Client: My target is adenine phosphoribosyltransferase from Pelagibacter ubique: MNLKDYIRSIPDYPKKGILFRDITTLIKDADAFEECINQIIERSKNYKIDKIAAIESRGFVFASAVSYLLKKPFIMFRKKNKLPAETHSVDFELEYGTATIEVHKDSIDKDDSVLIIDDLIATGGTAEAAAKLVEMSNAKIAAFVFAINLFDLGGSDNLVKKGYKVENLMDFPGH

My starting design is a 64-residue minibinder: QQFSPDMTEEEFLNFLDGLMEMFKRRREAVRRKYGNSKEGKKLVRALRLRVIAEIIDLALDYYW

Here is the predicted structure of the unmutated complex.
């Protein structure tokens, strides 16, 4: 099974000149989704993992299944003002504007080794902010796992240059 | 200019339009300073890729 065959590409979406990689066609296929989860689990065997974290909302799809199968706690990173208790919060710069992600202060313990899962990496800005959330709890990033790497947009390479371990299941051009 | 996944679609598309206008202004500035030089072309290419990547991130955050 080649997982890349299950990714629908949509030209000029949401704007002209953008080549969008749609993961919903993979998720809706039970055999492809199972294979995707199995590949994430296989990659995770290279690392010590205390907790699994993911970024809303599409990262949750993969992380919940992996968390269940590995019997590891699942930690949610959410957009600003979505969590009901005390949070660590990271603001980060976009090319145009700012964004924020947060985690509950009681989710990650000192010295935890955290696997961060997401569906796609483009800029890497959100992933880097997620790493800062982990580090604010005095924990470390075991690795990042992305289903889709838009390899020519630089996000994955930038994480590697910063010393993070990065696992990518599928490489696509972003343009 | 704050991105929020809770904004209306009209507000989101206007946010993307603002991003595209910023790209155009930065591209023009590079072209004024560097002209058609090899360095200027590299800088415009790098800027375009960052903007493409950001639009993809924002669309995923807004729609999916």
């Amino acid at each position: 099974m080649n997982l890349k065959d299950y990714i629908r590409s949509i030209p000029d979406y949401p704007k002209k000149g953008i080549l969008f990689r749609d993961i919903t066609t993979l998720i809706k296929d039970a055999d492809a989704f199972e294979e995707c989860i199995n590949q994430i689990i296989e990659r995770s065997k290279n690392y010590k993992i205390d907790k699994i974290a993911a970024i809303e909302s599409r990262g949750f799809v993969f992380a919940s299944a992996v968390s269940y199968l590995l019997k590891k706690p699942f930690i949610m990173f959410r957009k600003k003002n979505k969590l009901p208790a005390e949070t660590h919060s990271v603001d980060f710069e976009l090319e145009y504007g700012t964004a924020t992600i947060e985690v509950h202060k009681d989710s990650i313990d000192k010295d935890d080794s955290v696997l961060i899962i997401d569906d796609l990496i483009a800029t890497g800005g959100t992933a880097e902010a997620a790493a800062k959330l982990v580090e604010m709890s005095n924990a470390k990033i075991a690795a990042f796992v992305f289903a889709i790497n838009l390899f020519d947009l630089g996000g994955s390479d930038n994480l590697v240059k910063k010393g993070y371990k990065v696992e990518n299941l599928m490489d696509f051009p972003g343009h | 200019q704050q991105f929020s996944p809770d904004m209306t679609e009209e507000e989101f598309l206007n946010f993307l339009d603002g991003l595209m206008e910023m790209f155009k202004r930065r591209r023009e500035a590079v072209r004024r300073k560097y002209g058609n030089s090899k360095e200027g072309k590299k800088l415009v290419r790098a800027l375009r890729l960052r903007v493409i990547a950001e639009i993809i991130d924002l669309a995923l955050d807004y729609y999916w």

How does it sit?

Consultant: Its first helix touches target Pro14, Lys15, Glu95 and Tyr96. The second lies across target Ile18, Phe20, Leu150 and Leu153 and reaches Arg58. All structures and outcomes here are computed, not measured.

Client: Binder Leu16 rests against target Pro14 and Lys15. Might leucine 16 to tryptophan bind more poorly?

Consultant: Yes, poorer binding is expected. No reliable pose emerges; perhaps the indole is too bulky here.

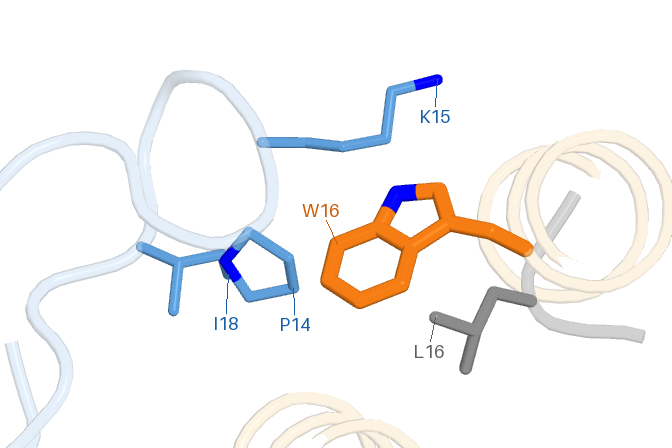
Leucine 16 to tryptophan, old side chain gray and new orange, with target Pro14, Lys15 and Ile18 in blue. Dashes in these pictures mark polar contacts in a single prediction; only those that persist from model to model count as bonds in the text.

Client: Binder Gln2 hydrogen-bonds to target Thr98, and binder Tyr63 touches target Tyr13. Would glutamine 2 to glutamate with tyrosine 63 to methionine be a stronger or weaker candidate?

Consultant: Stronger, by prediction, so it becomes the parent, the design that further substitutions build on. Glu2 has no steady contact, while Met63 touches target Tyr13 and Phe20. Methionine's flexibility may help, but neither substitution is isolated.

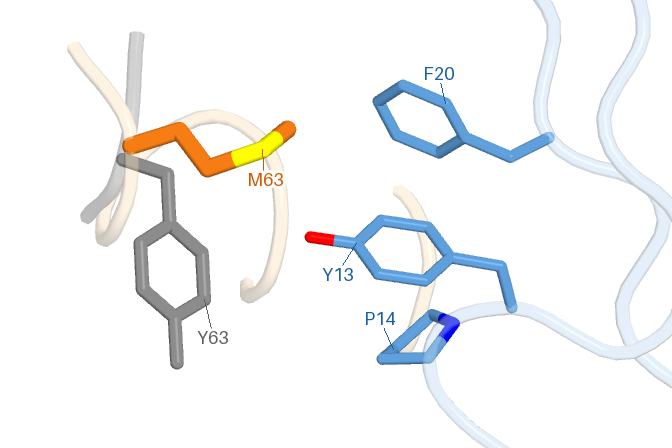
Tyrosine 63 to methionine, with target Tyr13 and Phe20.

Client: Binder Asp17 pairs with target Lys15, and binder Ile56 contacts target Ile18 and Leu150. Does aspartate 17 to proline with isoleucine 56 to leucine enhance binding?

Consultant: No, predicted binding falls sharply, with no dependable pose. Proline removes the charge and may distort the helix, though leucine could also contribute.

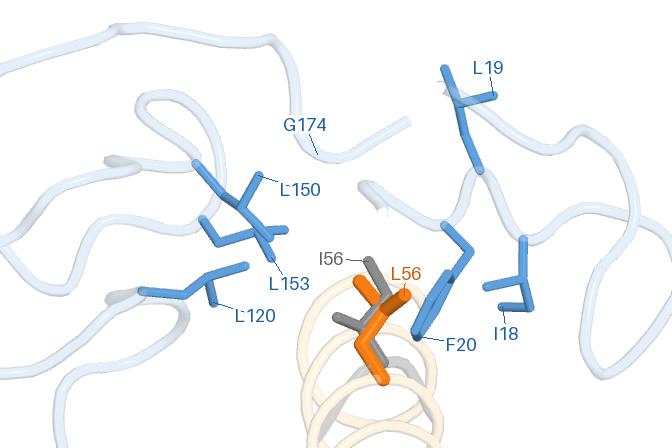
Isoleucine 56 to leucine, with target Ile18, Phe20 and Leu150.

Client: Binder Glu2 lacks a steady partner, while Leu60 touches target Phe20, Arg58 and Leu120. Does glutamate 2 to glutamine with leucine 60 to arginine sacrifice strength?

Consultant: No, modelled strength improves, making this the parent. Gln2 finds no lasting contact. Arg60 keeps leucine's partners, forms salt bridges with target Asp118 and Asp119, and hydrogen-bonds to the target's Leu120 backbone. A polar residue plausibly suits this acidic spot, despite target Arg58 nearby, though both substitutions come together.

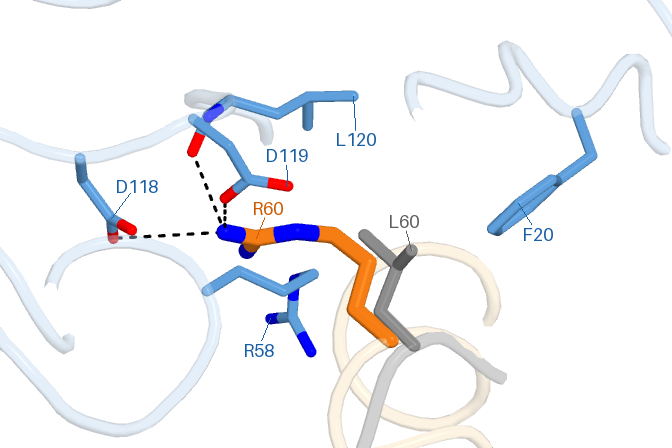
Leucine 60 to arginine, with target Arg58, Asp118 and Asp119.

Client: Binder Arg48 grazes target His175, and binder Ala59 meets target Pro14 and Phe20. Should I expect arginine 48 to asparagine with alanine 59 to isoleucine to leave binding intact, or change it?

Consultant: Expect a change for the worse. Asn48 has no steady contact. Ile59 keeps alanine's partners, but binder Leu16 and Ile55 lose target Pro14, suggesting crowding.

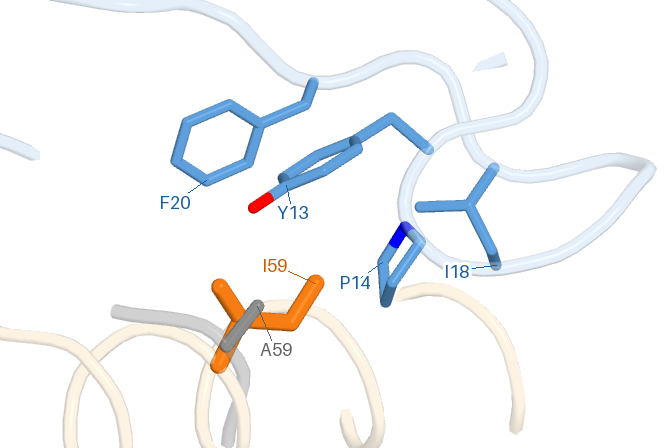
Alanine 59 to isoleucine, with target Pro14 and Phe20.

Client: Binder Arg60 bridges to the two target aspartates. Might arginine 60 to tryptophan bind more poorly?

Consultant: Yes, that is the prediction. Trp60 still touches target Phe20 and Arg58 but loses the aspartates and Leu120. A large aromatic probably suits these charged surroundings less well.

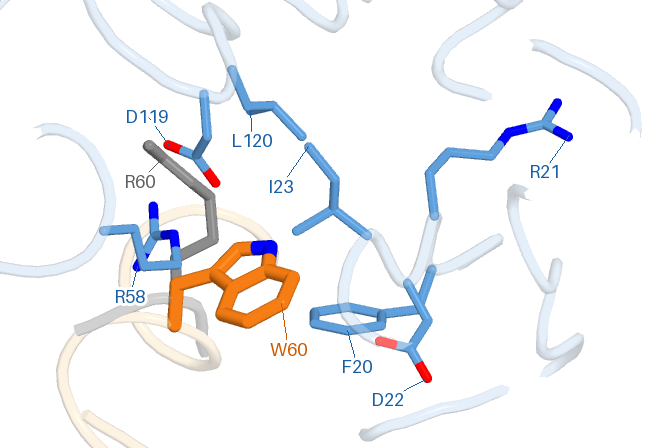
Arginine 60 to tryptophan, with target Phe20, Arg58 and Asp119.

Client: Binder Arg26 pairs with target Glu95, and binder Asp57 hydrogen-bonds to target Thr123. Would arginine 26 to asparagine with aspartate 57 to serine be stronger or weaker?

Consultant: Weaker, the predictions suggest. Neither new residue holds a contact, probably because both are shorter.

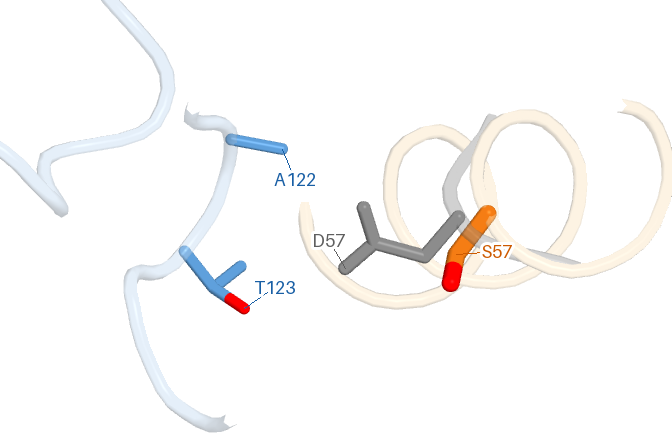
Aspartate 57 to serine, with target Ala122 and Thr123.

Client: Starting from those same contacts, does arginine 26 to lysine with aspartate 57 to histidine enhance binding?

Consultant: No, computed binding is about the same, and the parent stays. Lys26 retains the salt bridge, and His57 leans on target Ala122, perhaps offsetting the lost hydrogen bond.

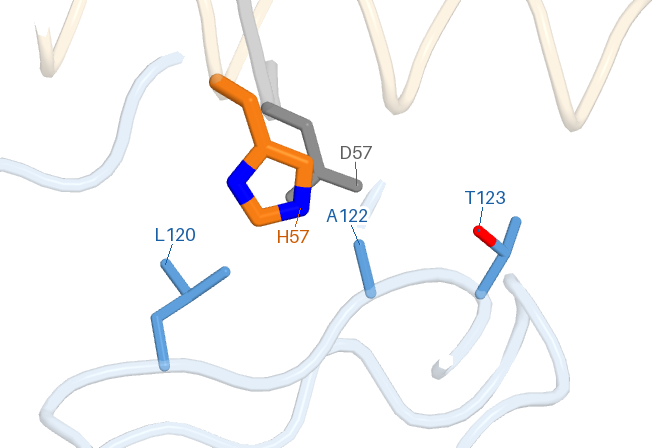
Aspartate 57 to histidine, with target Ala122 and Thr123.

Client: Binder Arg48 skims target His175, and binder Arg60 holds the target aspartates. Does arginine 48 to asparagine with arginine 60 to asparagine sacrifice strength?

Consultant: No, predicted strength is roughly preserved, and the parent is unchanged. Asn48 has no steady partner, and Asn60 touches only target Phe20 and Arg58. The salt bridges therefore look dispensable; polarity may matter more than charge.

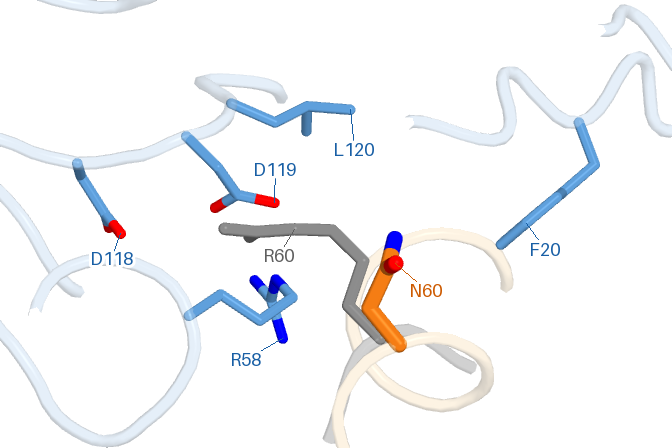
Arginine 60 to asparagine, with target Phe20, Arg58 and Asp118.

Client: Binder Leu13 and Met20 both touch target Lys15. Should leucine 13 to valine with methionine 20 to tyrosine leave binding intact, or change it?

Consultant: Change it, for the worse, by prediction. Neither replacement keeps that contact, which may loosen the hold on this target loop.

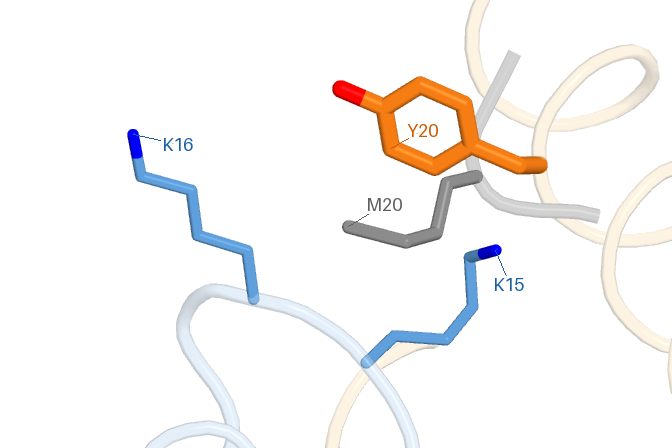
Methionine 20 to tyrosine, with target Lys15 and Lys16.

Client: Binder Phe15 touches target Tyr96, and binder Glu54 meets target Thr123 and the like-charged Glu95. Might phenylalanine 15 to valine with glutamate 54 to arginine bind more poorly?

Consultant: Yes, poorer binding is expected. Val15 still reaches target Tyr96, while Arg54 contacts target Leu94, Glu95 and the Tyr96 backbone. Binder Leu13, Met20 and Phe23 lose packing, which may outweigh any relief of repulsion.

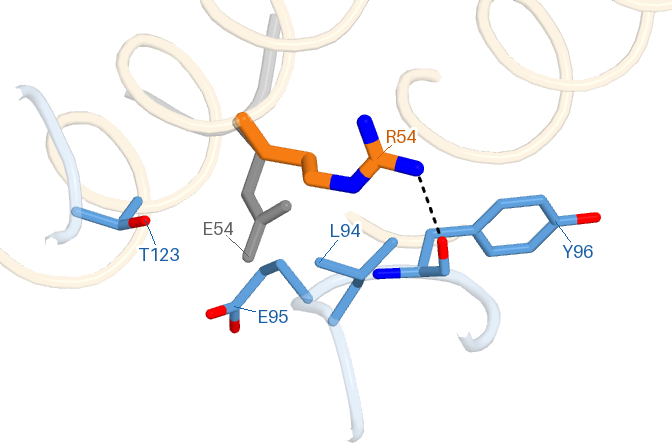
Glutamate 54 to arginine, with target Leu94, Glu95 and Tyr96.

Client: Binder Ile52 and Ile56 share target Ile18 and touch target Leu153 and Leu150, respectively. Would isoleucine 52 to methionine with isoleucine 56 to leucine be stronger or weaker?

Consultant: Much weaker, as modelled. Both keep target Ile18 but trade the target leucines for His175 and Phe20. Shape seems to matter beyond hydrophobicity, although the two effects cannot be separated.

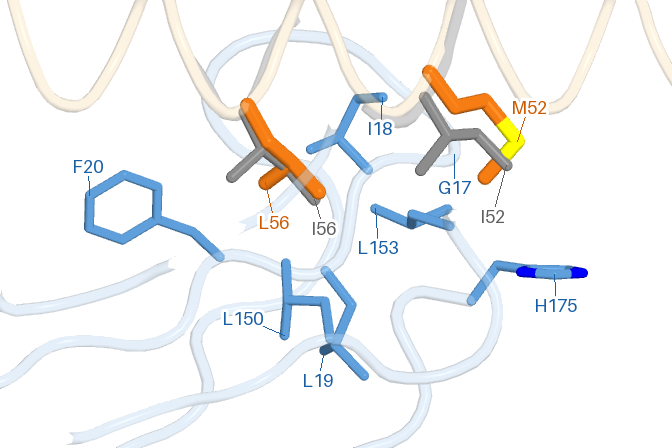
Isoleucine 52 to methionine and isoleucine 56 to leucine, with target Ile18, Leu150 and Leu153.

Client: Binder Glu54 still sits beside target Glu95. Does glutamate 54 to isoleucine alone enhance binding?

Consultant: Yes, it enhances predicted binding and gives the new parent. Ile54 lies against target Glu95 and Tyr96, though binder Arg26 loses its salt bridge. Replacing repulsion with nonpolar packing is the likely benefit.

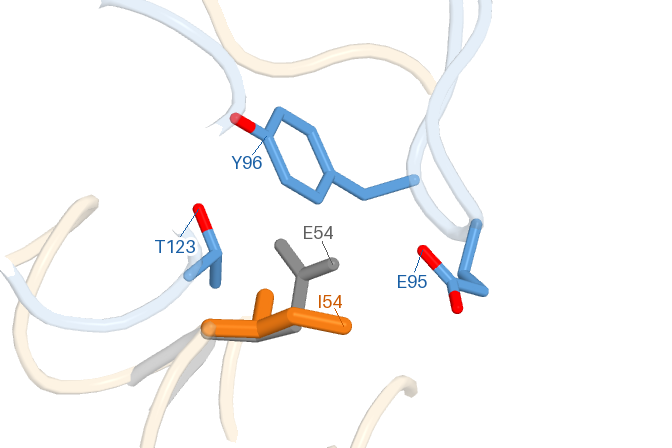
Glutamate 54 to isoleucine, with target Glu95, Tyr96 and Thr123.

Client: Binder Phe3 touches target Tyr96, and binder Asp57 hydrogen-bonds to target Thr123. Does phenylalanine 3 to aspartate with aspartate 57 to leucine sacrifice strength?

Consultant: Yes, a great deal of predicted strength is lost, and the pose is uncertain. Removing the aromatic ring, the hydrogen-bonding side chain or both could explain it.

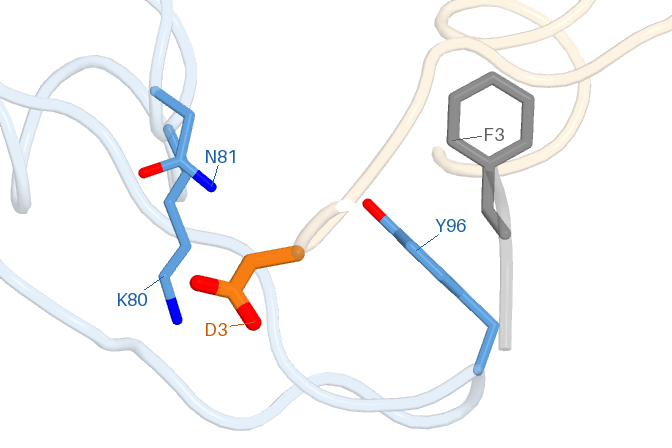
Phenylalanine 3 to aspartate, laid onto the parent's pose, with target Lys80, Asn81 and Tyr96.

Client: Binder Ile54 meets target Glu95 and Tyr96, and binder Arg60 the target aspartates. Should isoleucine 54 to threonine with arginine 60 to isoleucine leave binding intact, or change it?

Consultant: Expect a large change for the worse. Both keep their packing partners, but Ile60 makes none of arginine's polar contacts. A nonpolar group near the aspartates may be costly, as may threonine's smaller hydrophobic surface.

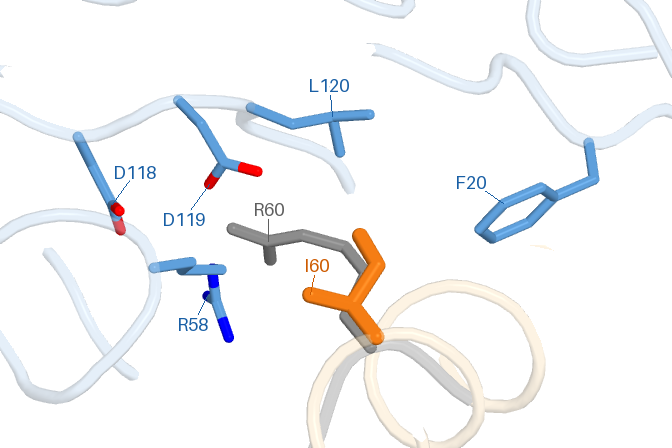
Arginine 60 to isoleucine, with target Asp118, Asp119 and Leu120.

Client: Binder Met63 now touches target Tyr13, and binder Trp64 target Arg58. Might methionine 63 to tyrosine with tryptophan 64 to phenylalanine bind more poorly?

Consultant: No, it is predicted to bind better, and both are kept. Tyr63 retains target Tyr13, while Phe64 contacts target Phe20 and Arg58 and hydrogen-bonds through its backbone to target Ser57. The smaller ring may settle more easily, though either substitution could contribute.

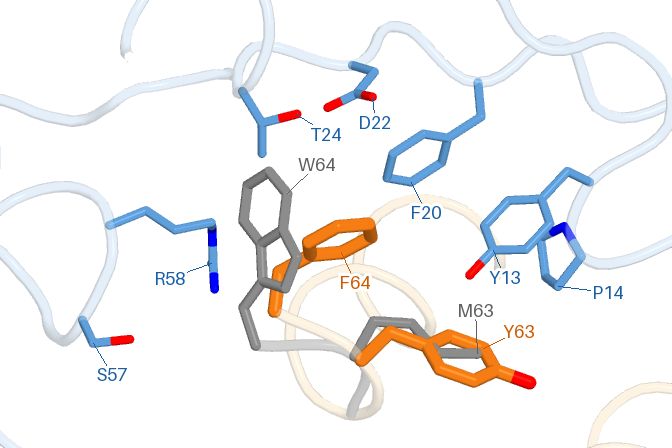
Methionine 63 to tyrosine and tryptophan 64 to phenylalanine, with target Tyr13, Phe20, Ser57 and Arg58.

Client: Which design is best overall?

Consultant: That last variant: QQFSPDMTEEEFLNFLDGLMEMFKRRREAVRRKYGNSKEGKKLVRALRLRVIAIIIDLARDYYF

It differs from the start by Ile54, Arg60 and Phe64, and is predicted to bind far better, with a confidently modelled interface.

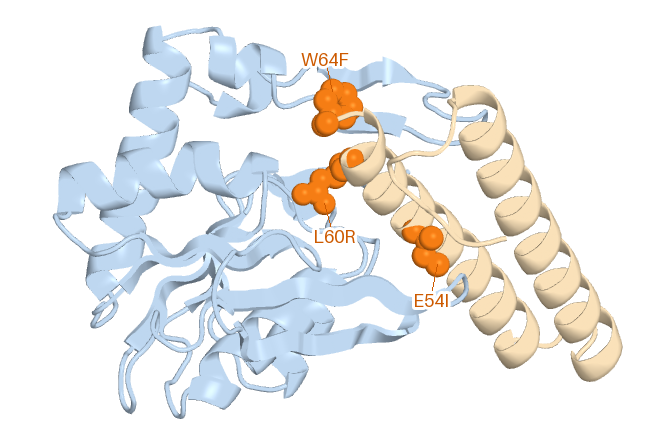
The final complex, target pale blue and binder pale orange, with side chains that differ from the start as orange spheres.

Client: What does this target want from a binder?

Consultant: The predictions favor a closely fitted second helix: binder Ile52 and Ile56 against target Ile18, Leu150 and Leu153, a small binder Ala59 by target Pro14, and a nonpolar binder Ile54 beside target Glu95 and Tyr96. Binder position 60 does well with arginine near the target aspartates and appears to tolerate asparagine. Binder Asp57 suits target Thr123, with histidine apparently acceptable, and binder Tyr63 with Phe64 is the favored ending. On the first helix, they favor keeping binder Leu13, Leu16, Asp17 and Met20 around target Lys15, and binder Phe15, joined by Phe3 from the loop, on target Tyr96.

They disfavor tryptophan at binder position 16 or 60 and glutamate at 54. With less certainty, because the substitutions come paired, they also argue against proline at 17, leucine at 56 or 57, and isoleucine at 59 or 60.